# Mutations in a minibinder against a HAD superfamily sugar phosphatase

The target was a sugar phosphatase of the HAD superfamily from Erysipelotrichaceae.

Target sequence: MKTVVLDLDGTMYRGSQIIQSAKEFIDYCLENKIPFIFLTNNAMRTRAQNVKHMLDMGYSGISSEQFFNSAMAACAYAKKQYSIKRAVYLGKDGLKEAMELSSIEYDPKHPQAVFVGLNKEATYQEYSQYLAYLLKGAKLIGTNKDRILASPKGFEISLN

Starting binder sequence: MKLSAYELDVEPAEDGKRVSVKDLNSGEIMEFFISDDGEVFLLYNPDFKDLDLIVGLVKFLMN

Modelled complex:
């Protein structure tokens, strides 16, 4: 199975400004029935938000199932490897959606894991709350691509 | 302007998937194997740009 994989920011657009050569490439793929998907570290937007953002700029033939991010991979890993069913997160709507896609419930009372997105500005109070979860045994799971291949537990962040 | 674009080719293999990745701008190629148990074996070019993100994508799609 072959597919084209495309980044978003700086490849398809800058902010809200379409990149014309990317538009031409997408149109070529659509005309020639070449499958393509989008892959990004940026889990700020949901799939629906990404579709709307690109359609508003003038893209066409874009659907929500074409969008993937590292948070989706991290959540699927946590679910399969550690049976994580309840967690909290530090991040935006896309990280929340990634949890939902893996059937991981947001539970601030008894989380099994803390998911951390790199693009979230966090207060001292937020960091302190999440440290308390970790001290009670919750796993810390980064949603970025770091260390996937260097370790069997590539999404886990070591505190030591 | 340079597109960040890859061609991803996932082929079934005994006890896992063989994955080939081509950077469409540079022509640089990377290959890895993901076992059915989720272990990753780097077959070619372990310093490939965005390697970890692409591996994570394939793991998500397979599981």
């Amino acid at each position: 199975m072959k597919t084209v994989v495309l980044d978003l920011d700086g490849t398809m657009y800058r902010g809200s400004q379409i990149i014309q050569s990317a538009k031409e490439f997408i149109d070529y793929c659509l005309e020639n029935k070449i499958p393509f998907i989008f892959l990004t570290n940026n889990a700020m937007r949901t799939r629906a938000q990404n579709v709307k953002h690109m359609l508003d700029m003038g893209y066409s033939g874009i659907s929500s199932e074409q969008f993937f991010n590292s948070a989706m991979a991290a959540c699927a890993y946590a679910k399969k490897q550690y049976s994580i069913k309840r967690a909290v997160y530090l991040g935006k709507d896309g990280l929340k959606e990634a949890m939902e896609l893996s059937s991981i419930e947001y539970d601030p009372k008894h989380p099994q894991a803390v998911f951390v997105g790199l693009n979230k500005e966090a207060t001292y109070q937020e960091y302190s709350q999440y440290l308390a979860y970790l001290l009670k045994g919750a796993k810390l799971i980064g949603t970025n691509k770091d260390r996937i291949l260097a370790s069997p537990k590539g999404f886990e962040i070591s505190l030591n | 302007m340079k597109l960040s674009a890859y061609e991803l080719d996932v082929e079934p293999a005994e006890d896992g998937k063989r994955v080939s990745v081509k950077d469409l701008n540079s022509g640089e190629i990377m290959e890895f194997f993901i076992s059915d148990d989720g272990e990753v074996f780097l077959l070619y070019n372990p310093d490939f740009k965005d390697l970890d993100l692409i591996v994570g994508l394939v793991k998500f799609l397979m599981n």

All structures and outcomes described here were computed, and none was verified by measurement.

## Step 1: D9Y, D52Y and L53Q

With D9Y, D52Y and L53Q, the binder underperformed the starting design in silico. Its strand residue D9 had rested against target K2. In its helix, D52 had hydrogen-bonded to the backbone of target R147 and L149, and L53 had packed against target L39, T40, N41 and S70. The variant could not be placed reliably, perhaps because it disturbed those bonds and made a packing residue polar.

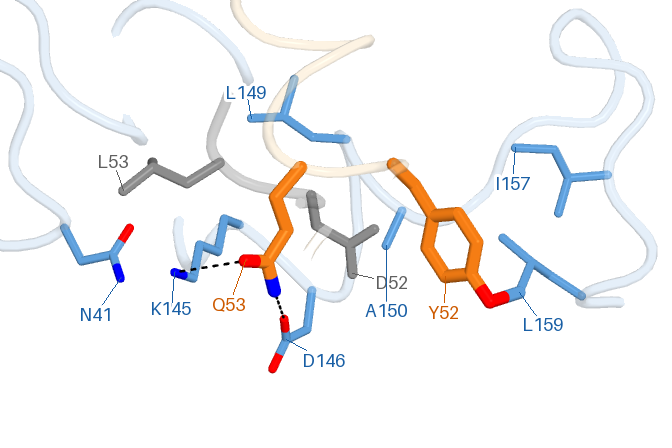
D52Y and L53Q near target N41, D146 and L149, with old side chains gray, new ones orange and target residues blue. Dashes in these pictures mark polar contacts in a single prediction; the discussion ignores those that don't recur across predictions.

## Step 2: A5L and D9E

The pair A5L and D9E was predicted to be strongly deleterious. Both lay in the binder's first strand, where A5 had grazed target V5 and L6, and D9 had met target K2. Leucine may have crowded the pairing between binder and target strands, although no dependable pose emerged to show this.

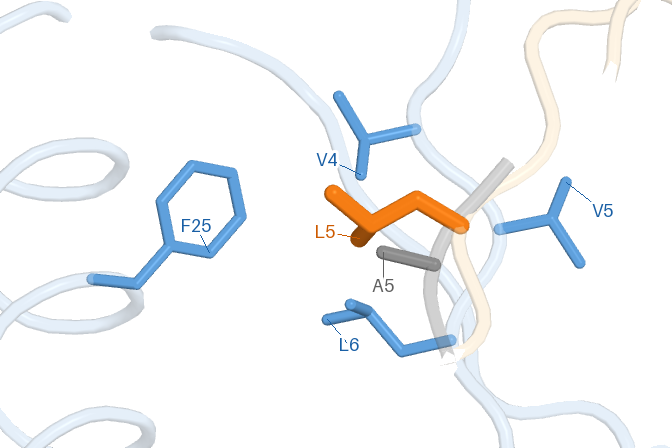
A5L beside target V5, L6 and F25.

## Step 3: E11H, D52T and I54V

Predicted affinity was lower with E11H, D52T and I54V, and the binding mode was uncertain. Binder E11, in the first strand, had lacked a steady partner, and helix residue I54 had only brushed target L39. Suspicion therefore fell on D52T, since threonine lacks the carboxylate that suits hydrogen bonding to backbone amides.

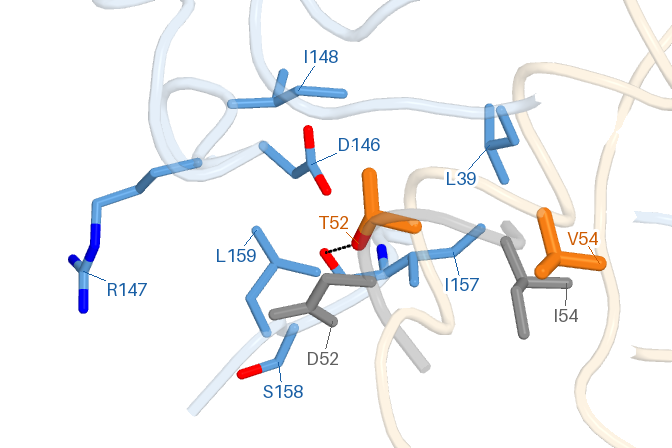
D52T and I54V near target L39, R147 and I148.

## Step 4: A5V, E7A and L53I

Together, A5V, E7A and L53I were predicted to be neutral, and the starting design remained the current lead. On the binder strand, V5 gained packing against target L6 and F25, while position 7 stayed peripheral. Binder I53 retained target L39, T40 and N41 but not S70. These modest hydrophobic substitutions appeared to fit without a net advantage.

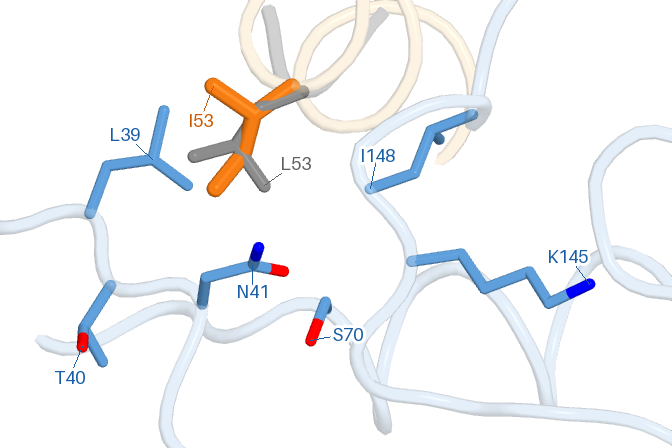
L53I among target L39, T40, N41 and S70.

## Step 5: L8R, V55A and F60V

Combining L8R, V55A and F60V gave a far poorer predicted binder. Strand residue L8 had packed against target T3 and V5, with a backbone hydrogen bond to the former. In the binder helix, V55 had touched target L149, and F60 had covered target F68, M72, A73 and A76. Adding a charge to one nonpolar contact while shrinking others might explain why no credible complex was found.

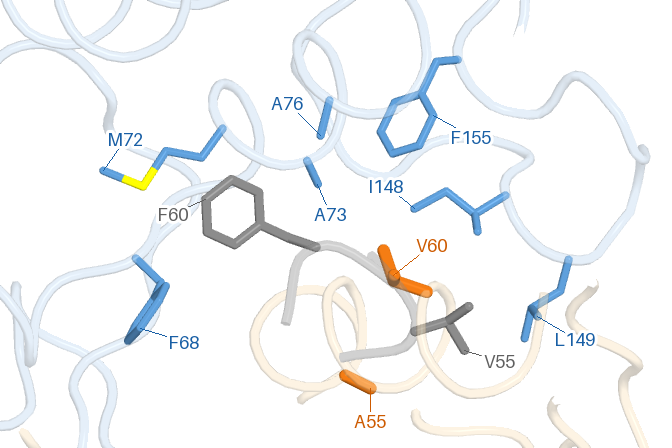
F60V and V55A, overlaid on the earlier pose, near target F68, M72 and L149.

## Step 6: S4E, L51F and L53Q

The mutations S4E, L51F and L53Q were jointly predicted to be harmful. Binder loop residue S4 had made backbone hydrogen bonds with target D7 and T11, and helix residue L51 had leaned on target L149. The new pose was unresolved. L53Q also featured in step 1, suggesting that glutamine suited the surface around target L39 poorly, but it was never tested alone.

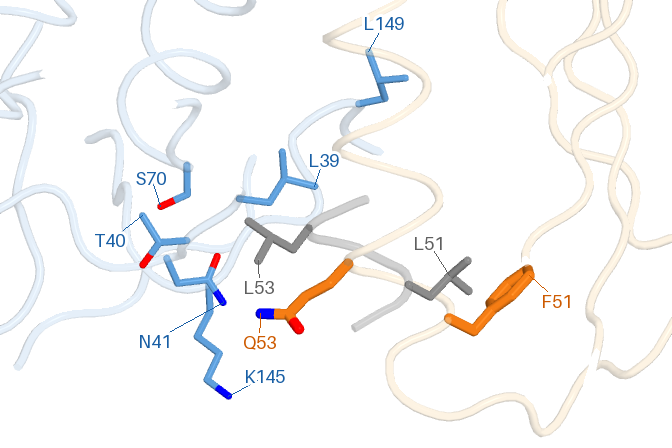
L53Q and L51F near target L39, S70 and L149.

## Step 7: L8G, D52E and L57N

The variant carrying L8G, D52E and L57N underperformed severely in silico and had no trustworthy pose. Binder helix residue L57 had occupied a hydrophobic patch formed by target V5, I37, L39 and F68, an unlikely home for asparagine. Glycine also removed the packing side chain at binder position 8, and the longer glutamate may have misaligned the hydrogen bonds at 52.

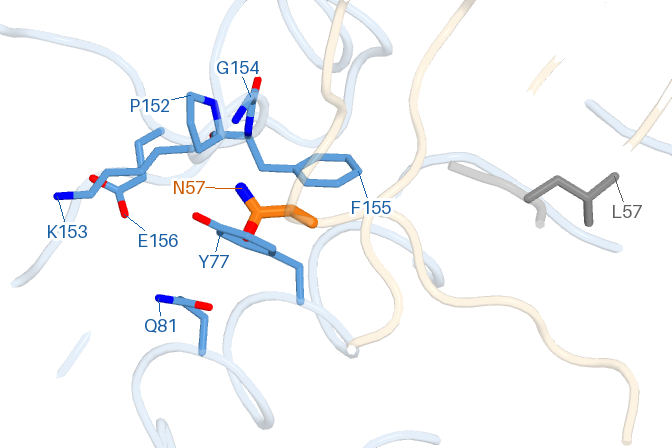
L57N, overlaid on the earlier pose, with target Y77, Q81 and F155.

## Step 8: Y6D and E7R

Y6D and E7R lowered predicted affinity sharply, leaving the binder's placement in doubt. Binder Y6 had paired its backbone with target V5, and E7 had lain loosely by target K2 and T3. Aspartate is a poor strand former, and arginine could have repelled target K2, so either might have disrupted the pairing.

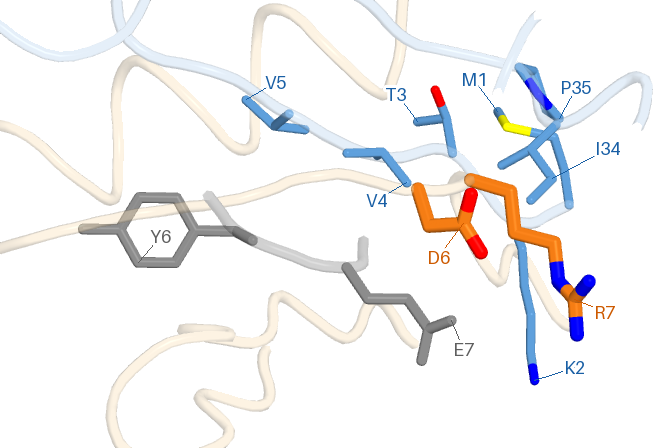
Y6D and E7R, overlaid on the earlier pose, along target K2, T3 and V5.

## Step 9: L3F and S4T

With L3F and S4T, the binder greatly outperformed the starting design in silico and became the current lead. Its loop residue L3 had contacted target T11, A22 and F25; phenylalanine kept these and also reached target L6 and S21. Binder T4 packed against target D7 in place of serine's backbone hydrogen bonds.

The larger aromatic side chain plausibly filled this site more completely. However, the mutations came together and the pose shifted, separating binder F60 from target A73 and binder L61 from target F68, so neither could be credited alone.

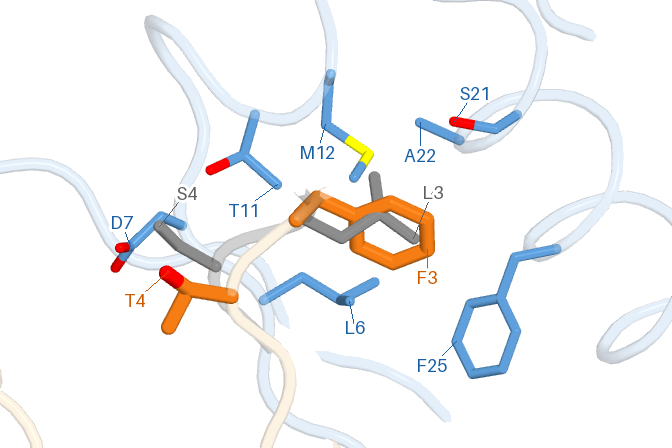
L3F and S4T among target L6, D7, S21, A22 and F25.

## Step 10: V10I, K59M and F60A

V10I, K59M and F60A were predicted to be beneficial as a set and were carried forward. Binder helix residue K59 had held no steady contact, whereas methionine lay against target Y77, K80 and Q81. An uncharged, flexible chain probably suited this aromatic and lysine-bearing surface better.

Binder A60 kept target F68 but gave up M72, and binder I10 preserved the backbone bond and packing with target M1. Elsewhere, binder G38 gained a backbone hydrogen bond to target Q81.

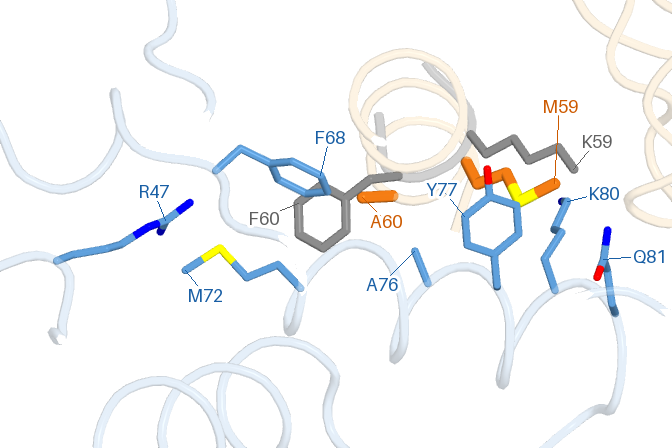
F60A and K59M facing target F68, Y77, K80 and Q81.

## Step 11: F3Y and M59N

Introducing F3Y and M59N produced a much poorer predicted binder than the current lead. In a shifted pose, binder Y3 left the site around target F25 and merely skimmed target G10, T11 and R14. Binder N59 only grazed target A76, and the bond from binder G38 to target Q81 disappeared. Added polarity seemed to undo packing at both sites.

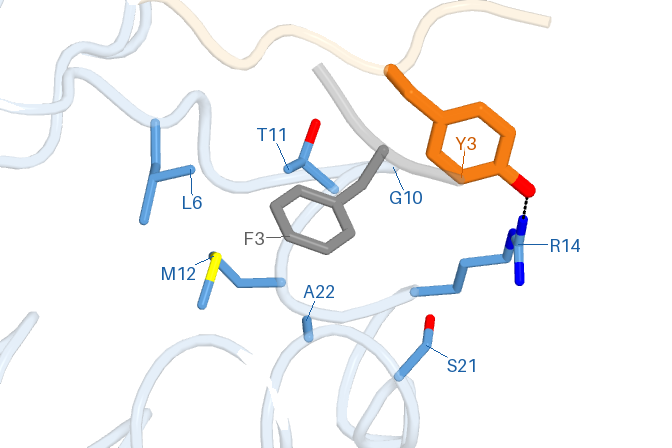
F3Y near target G10, T11, R14 and A22.

## Step 12: I10W and G56A

I10W with G56A was predicted to be very harmful. Binder I10 had paired with target M1, and helix residue G56 had lightly touched target F68, A73, A76 and Y77. Extra bulk at either position may have obstructed close approach, but the modelled complex was too uncertain to tell.

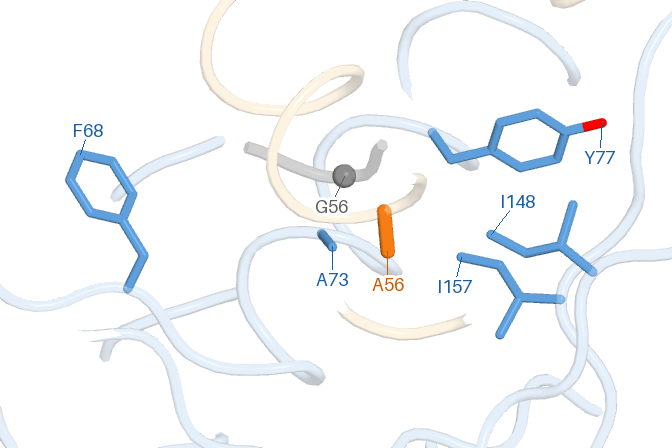
G56A opposite target F68, A73 and Y77.

## Step 13: A5S and L51I

Predicted affinity fell with A5S and L51I. Binder position 5 remained in light contact with target V5 and L6, and position 51 by now had no steady partner with either side chain. Binder M1 lost target F25, and binder L53 lost target T40, but contacts at the mutated positions did not explain the decline.

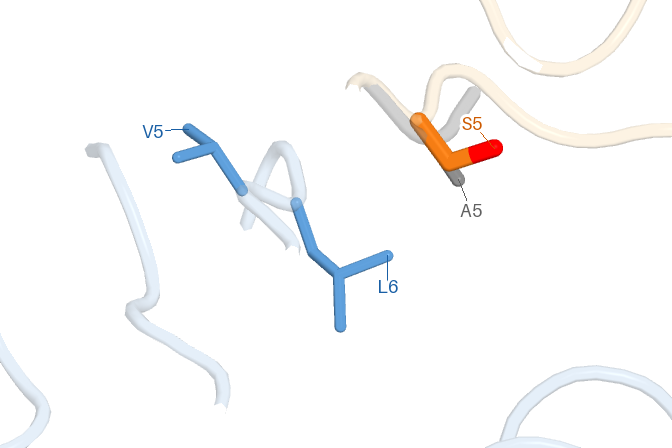
A5S beside target V5 and L6.

## Step 14: L42I and D50H

L42I and D50H yielded a better predicted binder, which became the current lead. Binder loop residue D50 had held its negative charge close to target D7; histidine instead hydrogen-bonded to that aspartate and packed against it. Relief of repulsion was a plausible cause, although binder strand position 42 also exchanged target L149 for E156 and may have contributed.

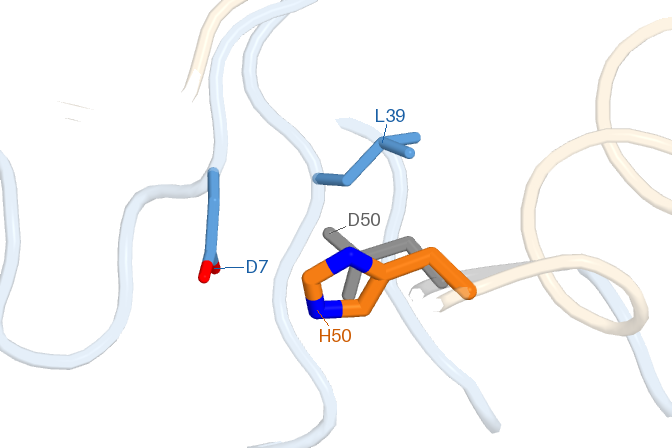
D50H with target D7 and L39.

## Step 15: S26T, D37K and G56A

The combination of S26T, D37K and G56A underperformed the current lead in silico. In the binder's loops, position 26 stayed off the interface and 37 still brushed target K80. Binder A56 packed against target F68 and A73, but backbone hydrogen bonds from binder D36, G38 and D52 to target K80, Q81 and Y77, respectively, were lost. The new methyl group may have wedged these surfaces apart.

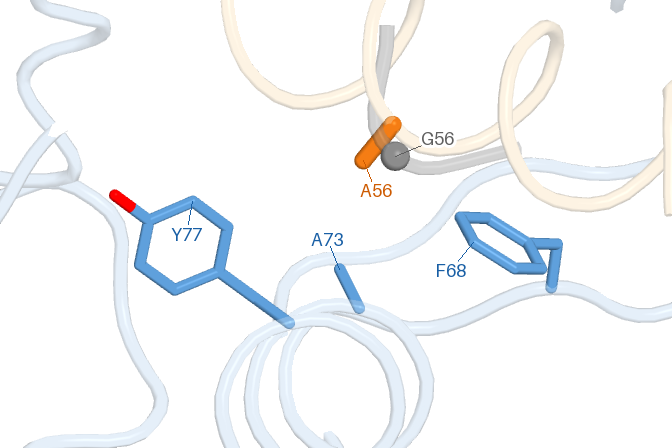
G56A beside target F68, A73 and Y77.

## Step 16: D37K and Y44R

D37K and Y44R were predicted to be harmless but brought no gain, and were not retained. Binder K37 remained at the fringe of target K80, and strand position 44 had no stable target contact before or after. Both charges were probably tolerated because they lay outside the main interface.

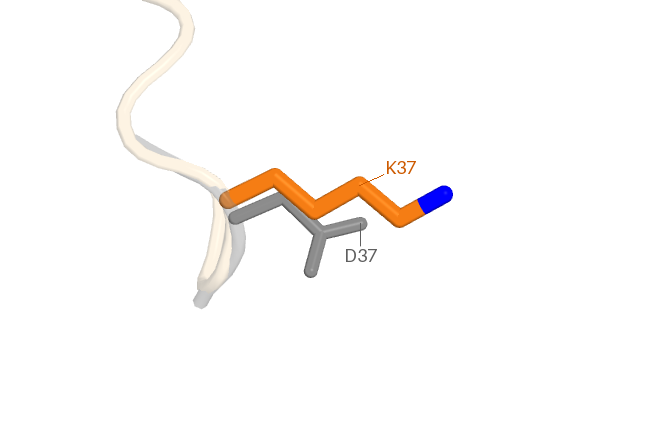
D37K, with no target residue near enough to be drawn.

## Step 17: I10K and M59F

After I10K and M59F, predicted affinity was far lower and no reliable pose was obtained. Lysine replaced a strand-favoring hydrophobic residue beside target M1. Phenylalanine put a rigid ring where methionine had fitted along target A76, Y77, K80 and Q81. Either change could have been responsible.

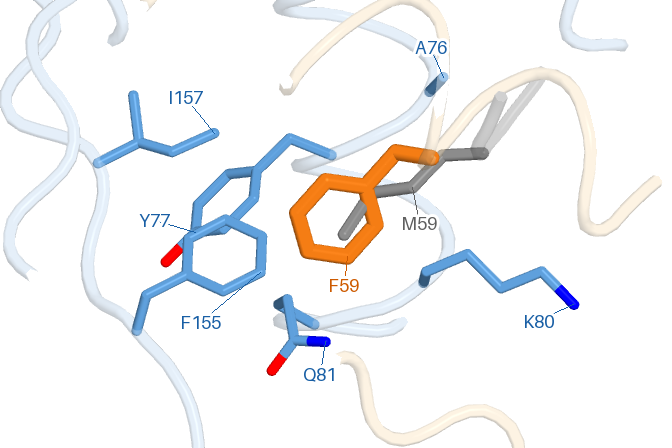
M59F near target A76, Y77, K80 and Q81.

## Step 18: D37K and G56A

Pairing D37K with G56A was predicted to be highly deleterious. Binder K37 scarcely reached target Q81, binder A56 only grazed target A73, and the same backbone hydrogen bonds vanished as in step 15. Because D37K had been tolerated in step 16, G56A was the likelier cause. The contacts did not clearly explain why the penalty exceeded that in step 15.

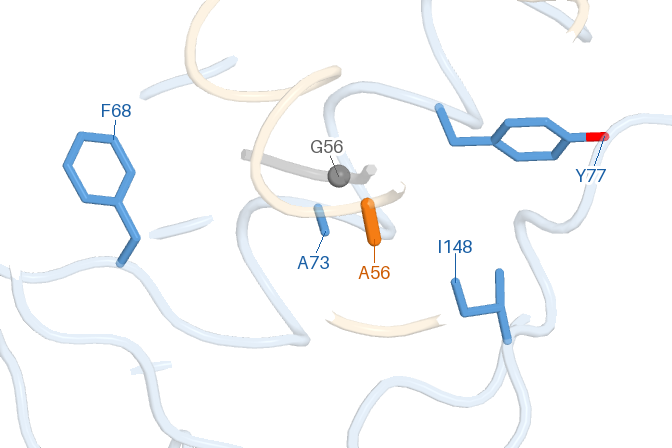
G56A near target F68, A73, Y77 and I148.

## The final design and what the target favors

The best design came from step 14 and carried L3F, S4T, V10I, L42I, D50H, K59M and F60A. It was a far better predicted binder than the starting design, with a confidently modelled interface.

Final binder sequence: MKFTAYELDIEPAEDGKRVSVKDLNSGEIMEFFISDDGEVFILYNPDFKHLDLIVGLVMALMN

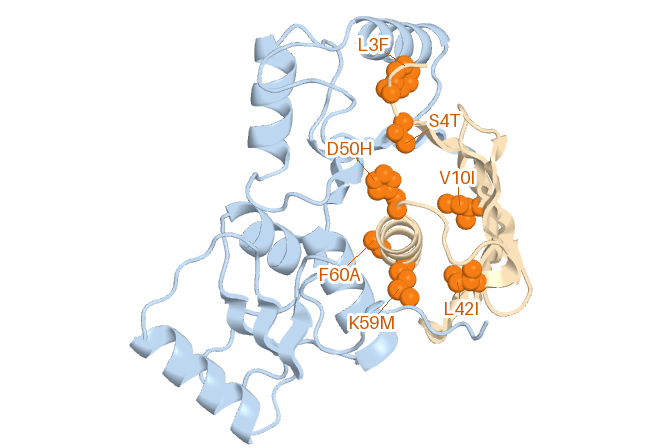
The final complex, with the target pale blue, the binder pale orange and side chains that differ from the start as orange spheres.

The predictions favored a binder whose T4, Y6, L8 and I10 paired through the backbone with target D7, V5, T3 and M1. They also favored phenylalanine at binder position 3 against target A22 and F25, and histidine rather than an acid at binder position 50 beside target D7. In the binder helix, the preferred pattern was aliphatic side chains at 53 and 57 against target I37, L39 and F68, glycine at 56, and methionine at 59 along target Y77 and K80. Alanine sufficed at binder position 60 in that setting.

The predictions disfavored polar replacements at binder positions 3, 53, 57 and 59, charged or strand-weakening residues at 6, 8 and 10, large rings at 10 and 59, replacement of D52, and even an added methyl group at 56. Since every step combined mutations, these position-specific preferences remain inferences.